Q: What is the target in this design problem?

A: It is the holo-[acyl-carrier-protein] synthase from Eggerthellaceae, an enzyme that transfers the phosphopantetheine arm of coenzyme A onto acyl carrier protein. The binder is a nanobody. Every structure and every change in binding discussed here is a computational model's prediction; none has been observed in an experiment.

Q: Here are the starting sequences, each numbered straight along its chain rather than by an antibody scheme. Where does the nanobody sit?
Target: MIIGIGTDILEHEQLAALDGKWDDAFFRRTFTPAEHAEALASTNPLHYFAGRFCVKESVIKAFNGWAETAQMKDIETLSDPTGEPRVYMRGALEGVLPDDTHVHVSISHDKHFSVAFVVGERP
Starting nanobody: QVQLVESGGGLVQPGGSLRLSCAASRSILNFSVIGWYRQAPGKERESVASHFRGRYIYYADSVKGRFTISRDNAKNTVYLQMNSLKPEDTAVYYCTTYDRVLRERSWGQGTQVTVSS

The two are predicted to dock like this:
Amino acid sequence: MIIGIGTDILEHEQLAALDGKWDDAFFRRTFTPAEHAEALASTNPLHYFAGRFCVKESVIKAFNGWAETAQMKDIETLSDPTGEPRVYMRGALEGVLPDDTHVHVSISHDKHFSVAFVVGERP
Amino acid sequence: QVQLVESGGGLVQPGGSLRLSCAASRSILNFSVIGWYRQAPGKERESVASHFRGRYIYYADSVKGRFTISRDNAKNTVYLQMNSLKPEDTAVYYCTTYDRVLRERSWGQGTQVTVSS
Repeated sequence: MIIGIGTDILEHEQLAALDGKWDDAFFRRTFTPAEHAEALASTNPLHYFAGRFCVKESVIKAFNGWAETAQMKDIETLSDPTGEPRVYMRGALEGVLPDDTHVHVSISHDKHFSVAFVVGERP
Repeated sequence: QVQLVESGGGLVQPGGSLRLSCAASRSILNFSVIGWYRQAPGKERESVASHFRGRYIYYADSVKGRFTISRDNAKNTVYLQMNSLKPEDTAVYYCTTYDRVLRERSWGQGTQVTVSS
């Protein structure tokens, strides 16, 4: 049973408007230390940050009734050993979704945009 | 190209207030990013405040609780209200915008703010 769906698209240039400092207020409040570390190790930090931002927005849209108090840092997306993105609910979001909820995420990029899709399902 | 003109800077005593204005030469409805940056002598430019995607507002830690970004769509103007000013706030303040339809970044020429006894 699908309990939520969310998507978001972001033009990379919007993040470039804050450019020059991956540790300014926007990035520090939006991304976890682990997301920062993965971004800086990636071949394109701007695309990485844009994709992870789209996941955070997509999660908020998908689970609006459960995620009302969420901060952007409470939604963490990290690559697993195979390189696939995995979403973790942190901080105020820990335990707020039903116990048997499975959260699926997909991220895509082109030159100018990143997009993410999030689907929440239960058996 | 959109033209951005900052105004409202000046000399103010510590604890005082200023309101900076950034007047745009066209509608600001398509601005997906609006930001204020500052640069003090001998320092790198830093982000002060931003309004992201019409929804998210971020402030530098050094100004949070004292500064407020806002906009007036009818006047095509963006504001930075600066309260409880400190000598450390002395800088040239710039507004910047990103127009999502034209895919165009713009910067103002800056306005000087000086906080001194």

A: In the model it covers a patch with a greasy middle and a charged rim. The target's L15, L18, F26 and F53 give the middle; its D8, E11, E13 and E57 supply negative charge, and R28 and R29 positive charge. The binder's F52 (CDR2) fills the greasy part, its R53 and R55 pair with D8 and E57, and its CDR3 lies along E11, E13 and A17.

Q: Start with Y98F. The binder's Y98, in CDR3, hydrogen-bonds to the target's E11 and rests against E11, E13 and Q14. Does Y98F give this binder better affinity for the target than the starting design has?

A: No, the prediction is poorer affinity, so the starting design remains the best. F98 still lies against E11, E13 and Q14, but the hydrogen bond to E11 is gone. Since only the hydroxyl is removed, that lost bond is the likely reason.

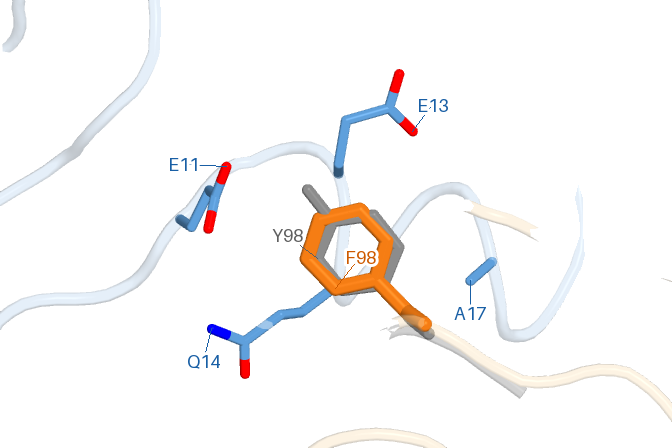
Close-up of Y98F, with the old side chain in gray, the new one in orange and the target's E11, E13, Q14 and A17 in blue. In every panel, a dashed line is a polar contact in that particular model; some don't hold up in repeat predictions, and the text doesn't count them.

Q: Now Y58L+Y98R. The binder's Y58, in CDR2, contacts the target's F26 and R29 and hydrogen-bonds to T30; Y98 is the E11 partner again. Would you expect this pair to loosen the binder's hold on the target?

A: Yes, it is predicted to loosen it greatly, and the starting design stays the best. The model finds no reliable placement for this mutant, so there are no new contacts to read. Both replacements give up a tyrosine's ring and hydroxyl, which probably hurts, but the pair can't say which loss matters more.

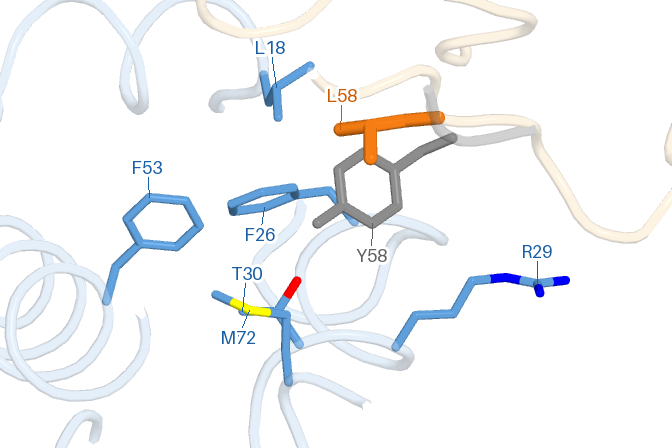
Close-up of Y58L, the mutant laid onto the earlier design's pose, with the target's F26, R29 and T30 among the residues drawn.

Q: Next, F52Y+R105S. The binder's F52 nestles among the target's Q14, L15, L18 and F26, while R105, in CDR3, forms a salt bridge with E13 and touches A17. What is the expected binding outcome relative to the best design so far?

A: Likely impaired, so nothing is carried forward. Y52 keeps no steady contact with the target, and S105 manages only a hydrogen bond to E13. Elsewhere, the binder's R53 loses L10 and its R103 loses a hydrogen bond to H112. A polar hydroxyl may be unwelcome in the greasy pocket, though the two replacements aren't separated.

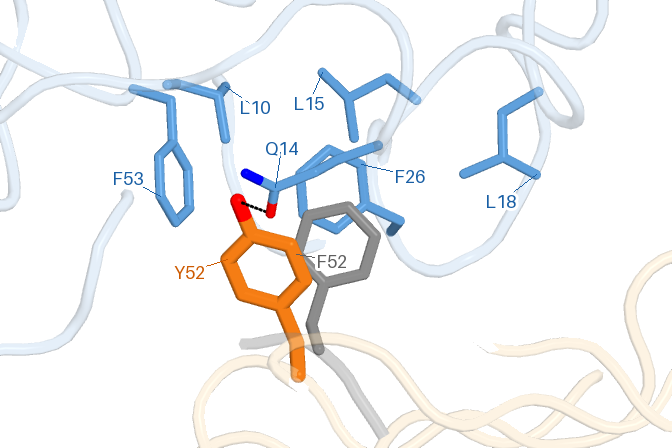
Close-up of F52Y, with the target's Q14, L15, L18 and F26 among the residues drawn.

Q: Take S32T+F52L. The binder's S32, in CDR1, only grazes the target's Q14; F52 is in its greasy pocket as before. Does this mutant have better affinity than the best design so far?

A: No, much poorer affinity is predicted, and the best is unchanged. T32 gains contact and a hydrogen bond with Q14, and the binder's R53 gains a salt bridge with E57. But L52 touches only F26 and F53, losing Q14, L15 and L18. Leucine is smaller than phenylalanine and has no ring, so it plausibly fills the pocket less well.

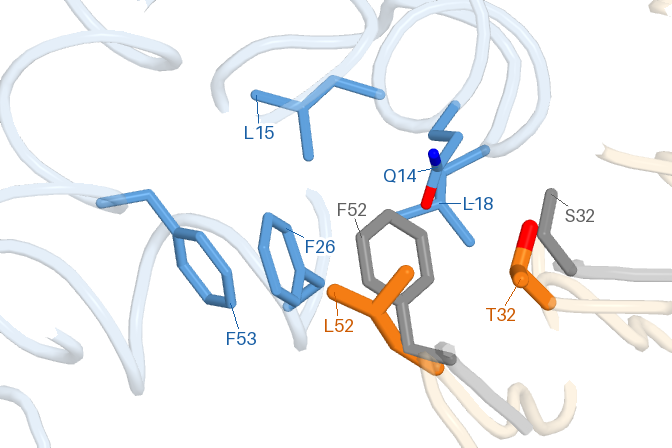
Close-up of S32T+F52L, with the target's Q14, L15, L18, F26 and F53 drawn.

Q: Consider Y59F. The binder's Y59, in CDR2, sits at the edge of the interface, just within reach of the target's A25 and R29. Would you expect the replacement to loosen the hold?

A: No, it is predicted to tighten it, and Y59F becomes the best design so far. F59 stays only lightly in touch with A25, while the neighboring F52 now also reaches the target's L10. Those small shifts don't really explain the gain.

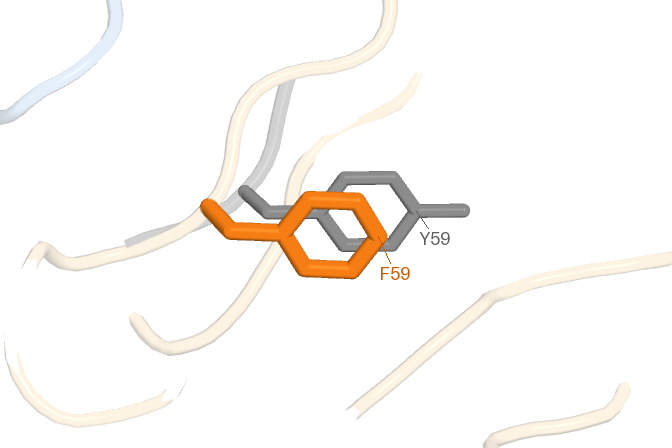
Close-up of Y59F, where no target residue is close enough to be drawn.

Q: From that design, F59Y+R105E. This returns position 59 to tyrosine, and replaces R105, which in the current model rests on the target's A17. What is the expected outcome relative to the best design so far?

A: Likely impaired, and by a large margin, so F59 and R105 stay. E105 has only slight contact with A16 and A17. The binder's V33 also loses A17 and L18, and its Y37 loses a hydrogen bond to L18's backbone, while S32 gains one to Q14. A negative charge near the target's E13 is a plausible problem, but F59Y changes at the same time.

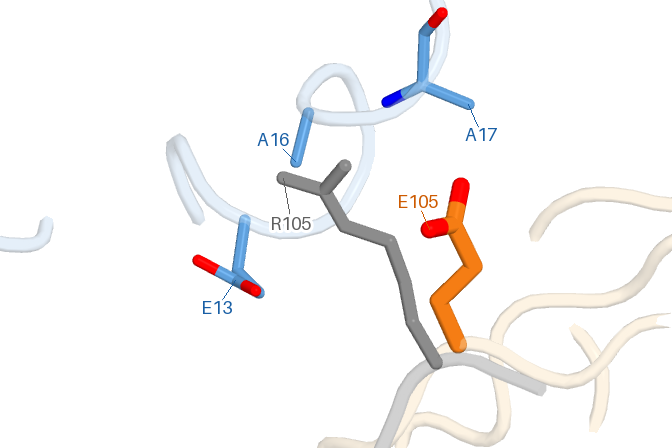
Close-up of R105E, with the target's E13, A16 and A17 drawn.

Q: S50P+R105N, then. The binder's S50, in CDR2, lies loosely near the target's L18 and F26; R105 rests on A17. Is the affinity better than that of the best design so far?

A: No, it is predicted to be much poorer, and the best stands. P50 ends up near D24, N105 has only faint contact around E13, A16 and A17, and the binder's V33 loses Q14, A17 and L18. A new hydrogen bond from S47 to D24 doesn't make up for this. Proline's rigidity may disturb the loop, but asparagine could share the blame.

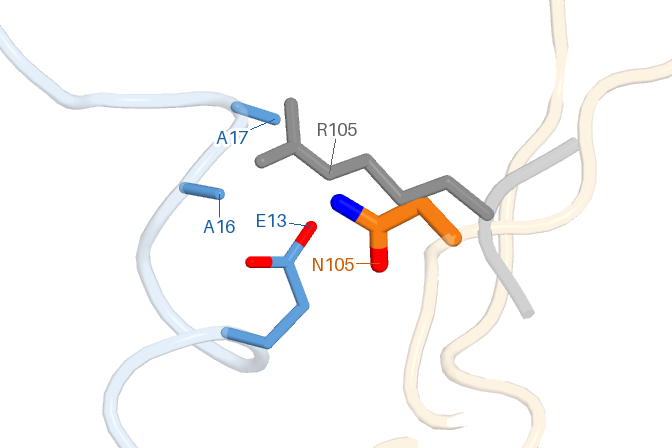
Close-up of R105N, with the target's E13, A16 and A17 drawn.

Q: What about R53Q alone? The binder's R53, in CDR2, makes a salt bridge with the target's D8, hydrogen-bonds to the backbone of I9, and lies against L10 and F53. Does losing it loosen the hold?

A: Yes, a large loosening is predicted, and R53 is kept. The model no longer settles on a dependable pose. Glutamine is polar but uncharged, so it cannot replace the salt bridge with D8, which is the likely reason.

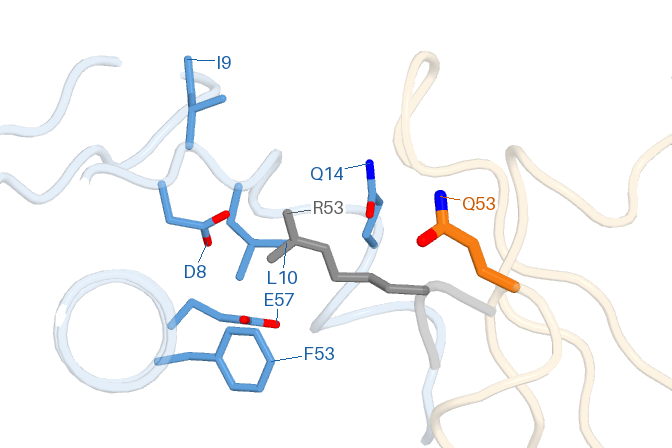
Close-up of R53Q, the mutant laid onto the earlier design's pose, with the target's D8, I9, L10 and F53 among the residues drawn.

Q: And F52I alone? The binder's F52 now touches the target's L10, Q14, L15, L18, F26 and F53. How should binding compare with the best design so far?

A: Likely impaired, and severely, so F52 stays. No trustworthy pose emerges. Isoleucine is greasy too, so greasiness alone doesn't seem to be enough; its smaller, ringless side chain probably leaves the pocket underfilled.

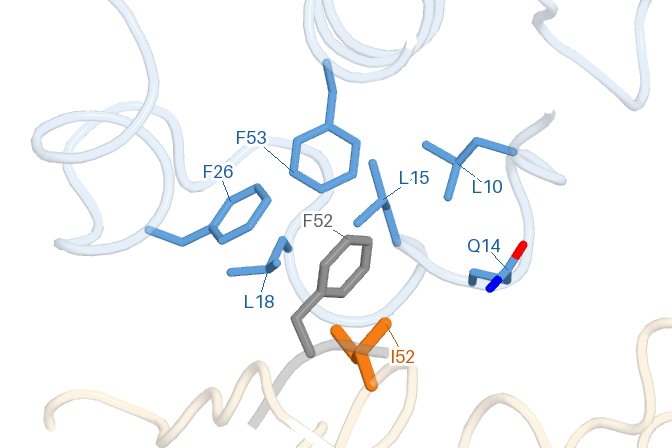
Close-up of F52I, with the target's L10, Q14, L15, L18, F26 and F53 drawn.

Q: Try S50I+R105Q. The binder's S50 is only loosely near the target's L18 and F26, and R105 rests on A17. Better affinity than the best design so far?

A: Yes, better affinity is predicted, and this mutant becomes the best design so far. I50 now sits against L18, and Q105 keeps A17 while its side chain hydrogen-bonds to A17's backbone. The binder's V33 gives up A17 and L18. A greasy side chain beside L18 makes sense, but the gain belongs to the pair.

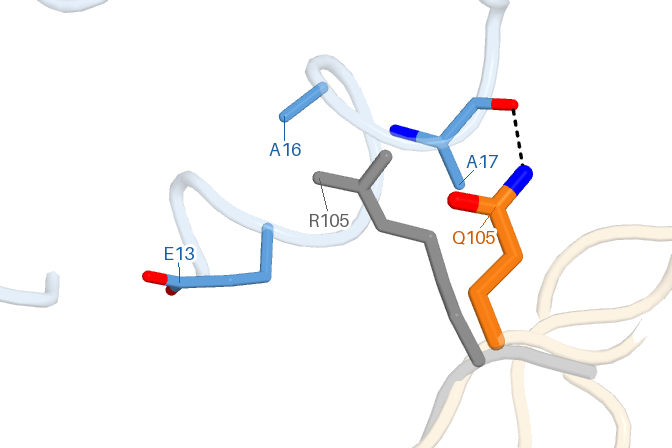
Close-up of R105Q, with the target's E13, A16 and A17 drawn.

Q: V33S+R53I is next. The binder's V33, in CDR1, touches the target's Q14; R53 still holds D8, the backbone of I9, L10 and F53. Would this loosen the hold?

A: Yes, greatly, by prediction, so neither replacement is kept. The whole binder shifts. S33 still meets Q14, but I53 offers only a hydrogen bond from its own backbone to Q14. R55 picks up D8, while E44 loses its salt bridge with K21. Isoleucine cannot supply R53's charge, a likely factor, though V33S is not isolated.

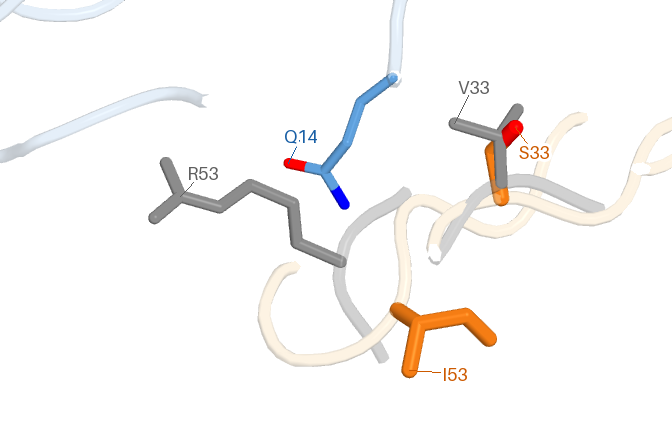
Close-up of V33S+R53I, the old binder laid onto the new pose, with the target's Q14 drawn.

Q: How about F52M+Y58M? The binder's F52 fills the pocket of L10, Q14, L15, L18, F26 and F53, and Y58 contacts F26 and R29 and hydrogen-bonds to T30. What is the expected outcome?

A: Likely comparable to the best design so far, which therefore stays in place. M52 keeps L15, F26 and F53; M58 keeps F26 and R29 and adds A25, but loses the bond to T30. The binder's R53 gains a hydrogen bond to Q14, while E44 loses K21. Methionine is long, flexible and greasy, which may be why it can stand in here.

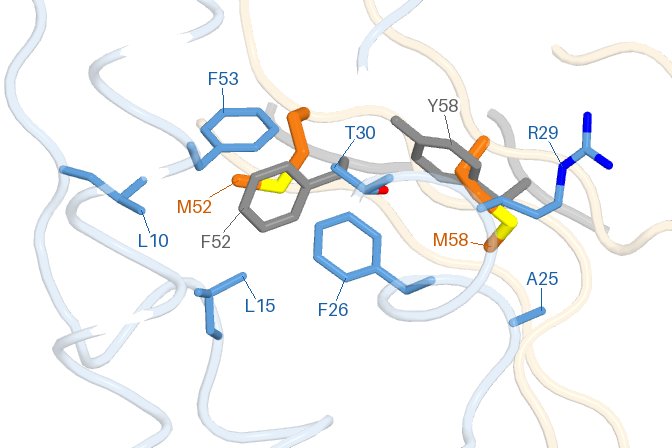
Close-up of F52M+Y58M, with the target's L15, A25, F26, R29, T30 and F53 among the residues drawn.

Q: Now S32A+R100Q. The binder's S32 only grazes the target's Q14, and R100, in CDR3, is at the fringe near E11. Does this mutant have better affinity than the best design so far?

A: Yes, better affinity is predicted, and it becomes the best design so far. A32 now rests properly against Q14, while Q100 hovers near Q14 instead of E11. The closer fit of the small alanine may help, but the two replacements were not tested apart.

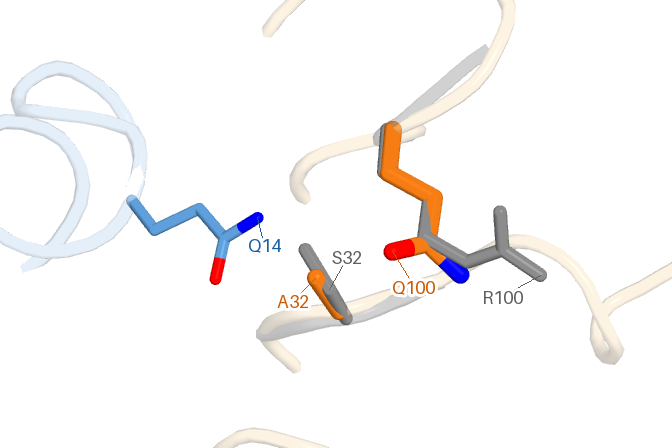
Close-up of S32A+R100Q, with the target's Q14 drawn.

Q: A32N+Q105R builds on that. The binder's A32 rests on the target's Q14; Q105 touches A17 and hydrogen-bonds to its backbone. Would it loosen the hold?

A: Yes, it is predicted to loosen, so A32 and Q105 stay. Yet the contacts look richer: N32 adds a hydrogen bond to Q14, R105 adds a salt bridge with D19 and bonds to A16's backbone, and the binder's W107 reaches D19. The contacts don't explain this result.

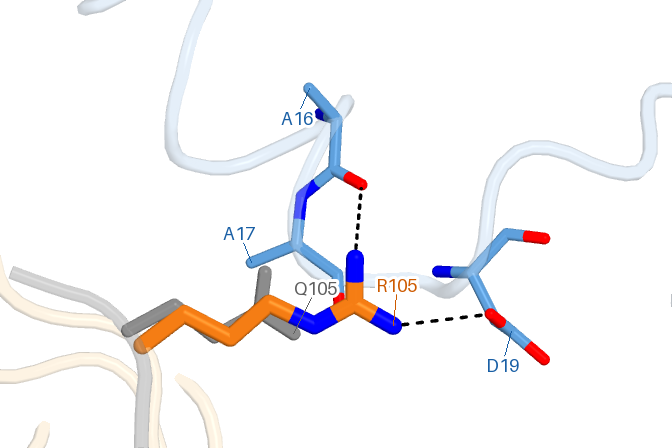
Close-up of Q105R, with the target's A16, A17 and D19 drawn.

Q: And V33Q+F52N? The binder's V33 touches the target's Q14, and F52 lies against Q14, L15, F26 and F53. What outcome is expected?

A: Likely impaired, by a wide margin, and the best is unchanged. The model gives no dependable pose. Both replacements put a polar side chain where a greasy one was, and asparagine is a poor match for L15, F26 and F53, though the pair leaves the blame shared.

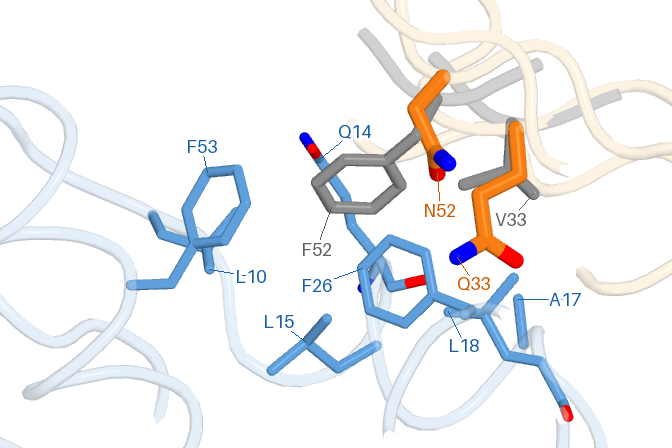
Close-up of V33Q+F52N, the mutant laid onto the earlier design's pose, with the target's Q14, L15, F26 and F53 among the residues drawn.

Q: Then I50L. The binder's I50 sits against the target's L18. Does leucine give better affinity?

A: No, about equal affinity is predicted, so I50 is retained. L50 leaves L18 for F26, the binder's Y37 gains A17, and R103 gains F113. Swapping one greasy side chain for another of the same size plausibly changes little.

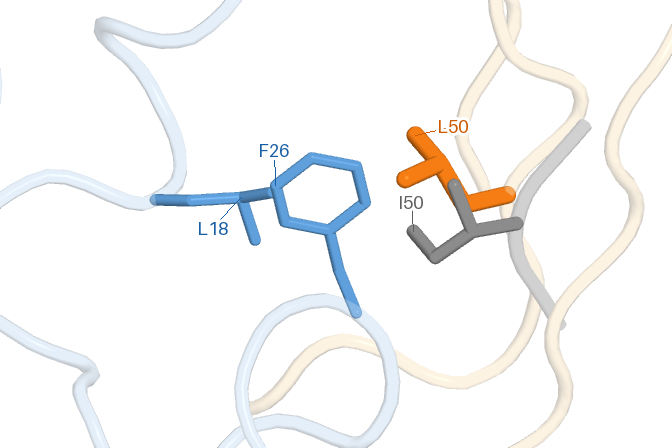
Close-up of I50L, with the target's L18 and F26 drawn.

Q: Finally for CDR2, F52V+Y56R. The binder's F52 is in its pocket, and Y56 lies against the target's F53, E57 and M72 with a hydrogen bond to E57. Would this loosen the hold?

A: Yes, a large loosening is predicted, and neither replacement is kept. Again no reliable pose appears. Valine is much smaller than phenylalanine and likely underfills the pocket; Y56R may add to the harm, but it can't be judged alone.

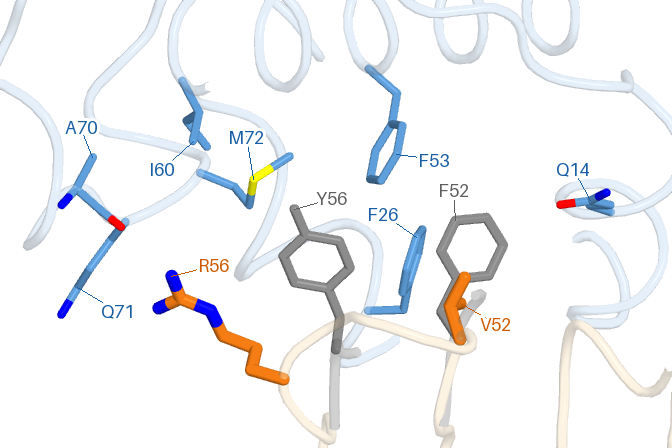
Close-up of F52V+Y56R, the mutant laid onto the earlier design's pose, with the target's F26, F53 and M72 among the residues drawn.

Q: Which design ends up as the best overall?

A: The S32A+R100Q mutant, which also carries Y59F and S50I+R105Q. It is predicted to bind far better than the starting nanobody.
Final nanobody: QVQLVESGGGLVQPGGSLRLSCAASRSILNFAVIGWYRQAPGKERESVAIHFRGRYIYFADSVKGRFTISRDNAKNTVYLQMNSLKPEDTAVYYCTTYDQVLREQSWGQGTQVTVSS

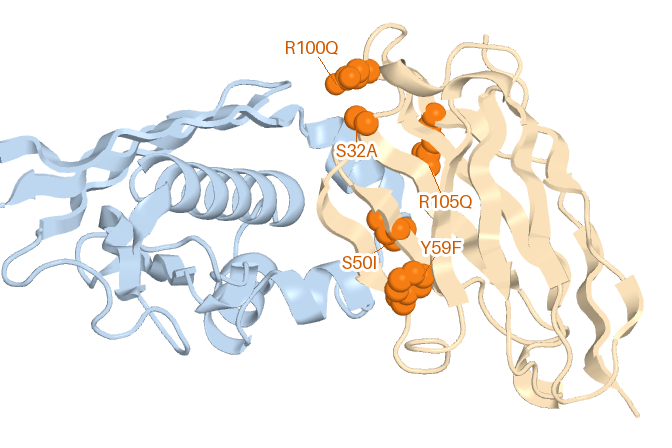
The whole final complex, with the target in pale blue, the binder in pale orange and the side chains that differ from the start as orange spheres.

Q: So what does this target want from a binder?

A: The predictions favor a large, greasy side chain at binder position 52, set among the target's L15, F26 and F53. Phenylalanine serves best; methionine held even when paired with Y58M, whereas isoleucine alone failed badly, and leucine, valine, asparagine and tyrosine all appeared in losing pairs. Position 53 wants arginine for D8: glutamine alone was far worse, and isoleucine lost in a pair. Position 98 wants tyrosine, whose hydroxyl serves E11.

Around these, position 50 favors a greasy isoleucine or leucine near L18 and F26, and position 59 favors phenylalanine over tyrosine. Glutamine at 105 and alanine at 32 came in with winning pairs, so their own shares are uncertain; at 105, serine, asparagine, glutamate and a return to arginine all sat in losing pairs. Y56 and V33 are best left alone, on similarly shared evidence, while Y58 can apparently become methionine. The charged partners R55 with E57, D61 with R28 and R29, and R103 with E11 look useful in the model but were never varied.

What to avoid, then, is shrinking or polarizing the side chain in the greasy pocket, or removing the positive charge facing D8. Nor should extra contacts be taken as proof of a gain: A32N+Q105R added several and was still predicted to bind less well.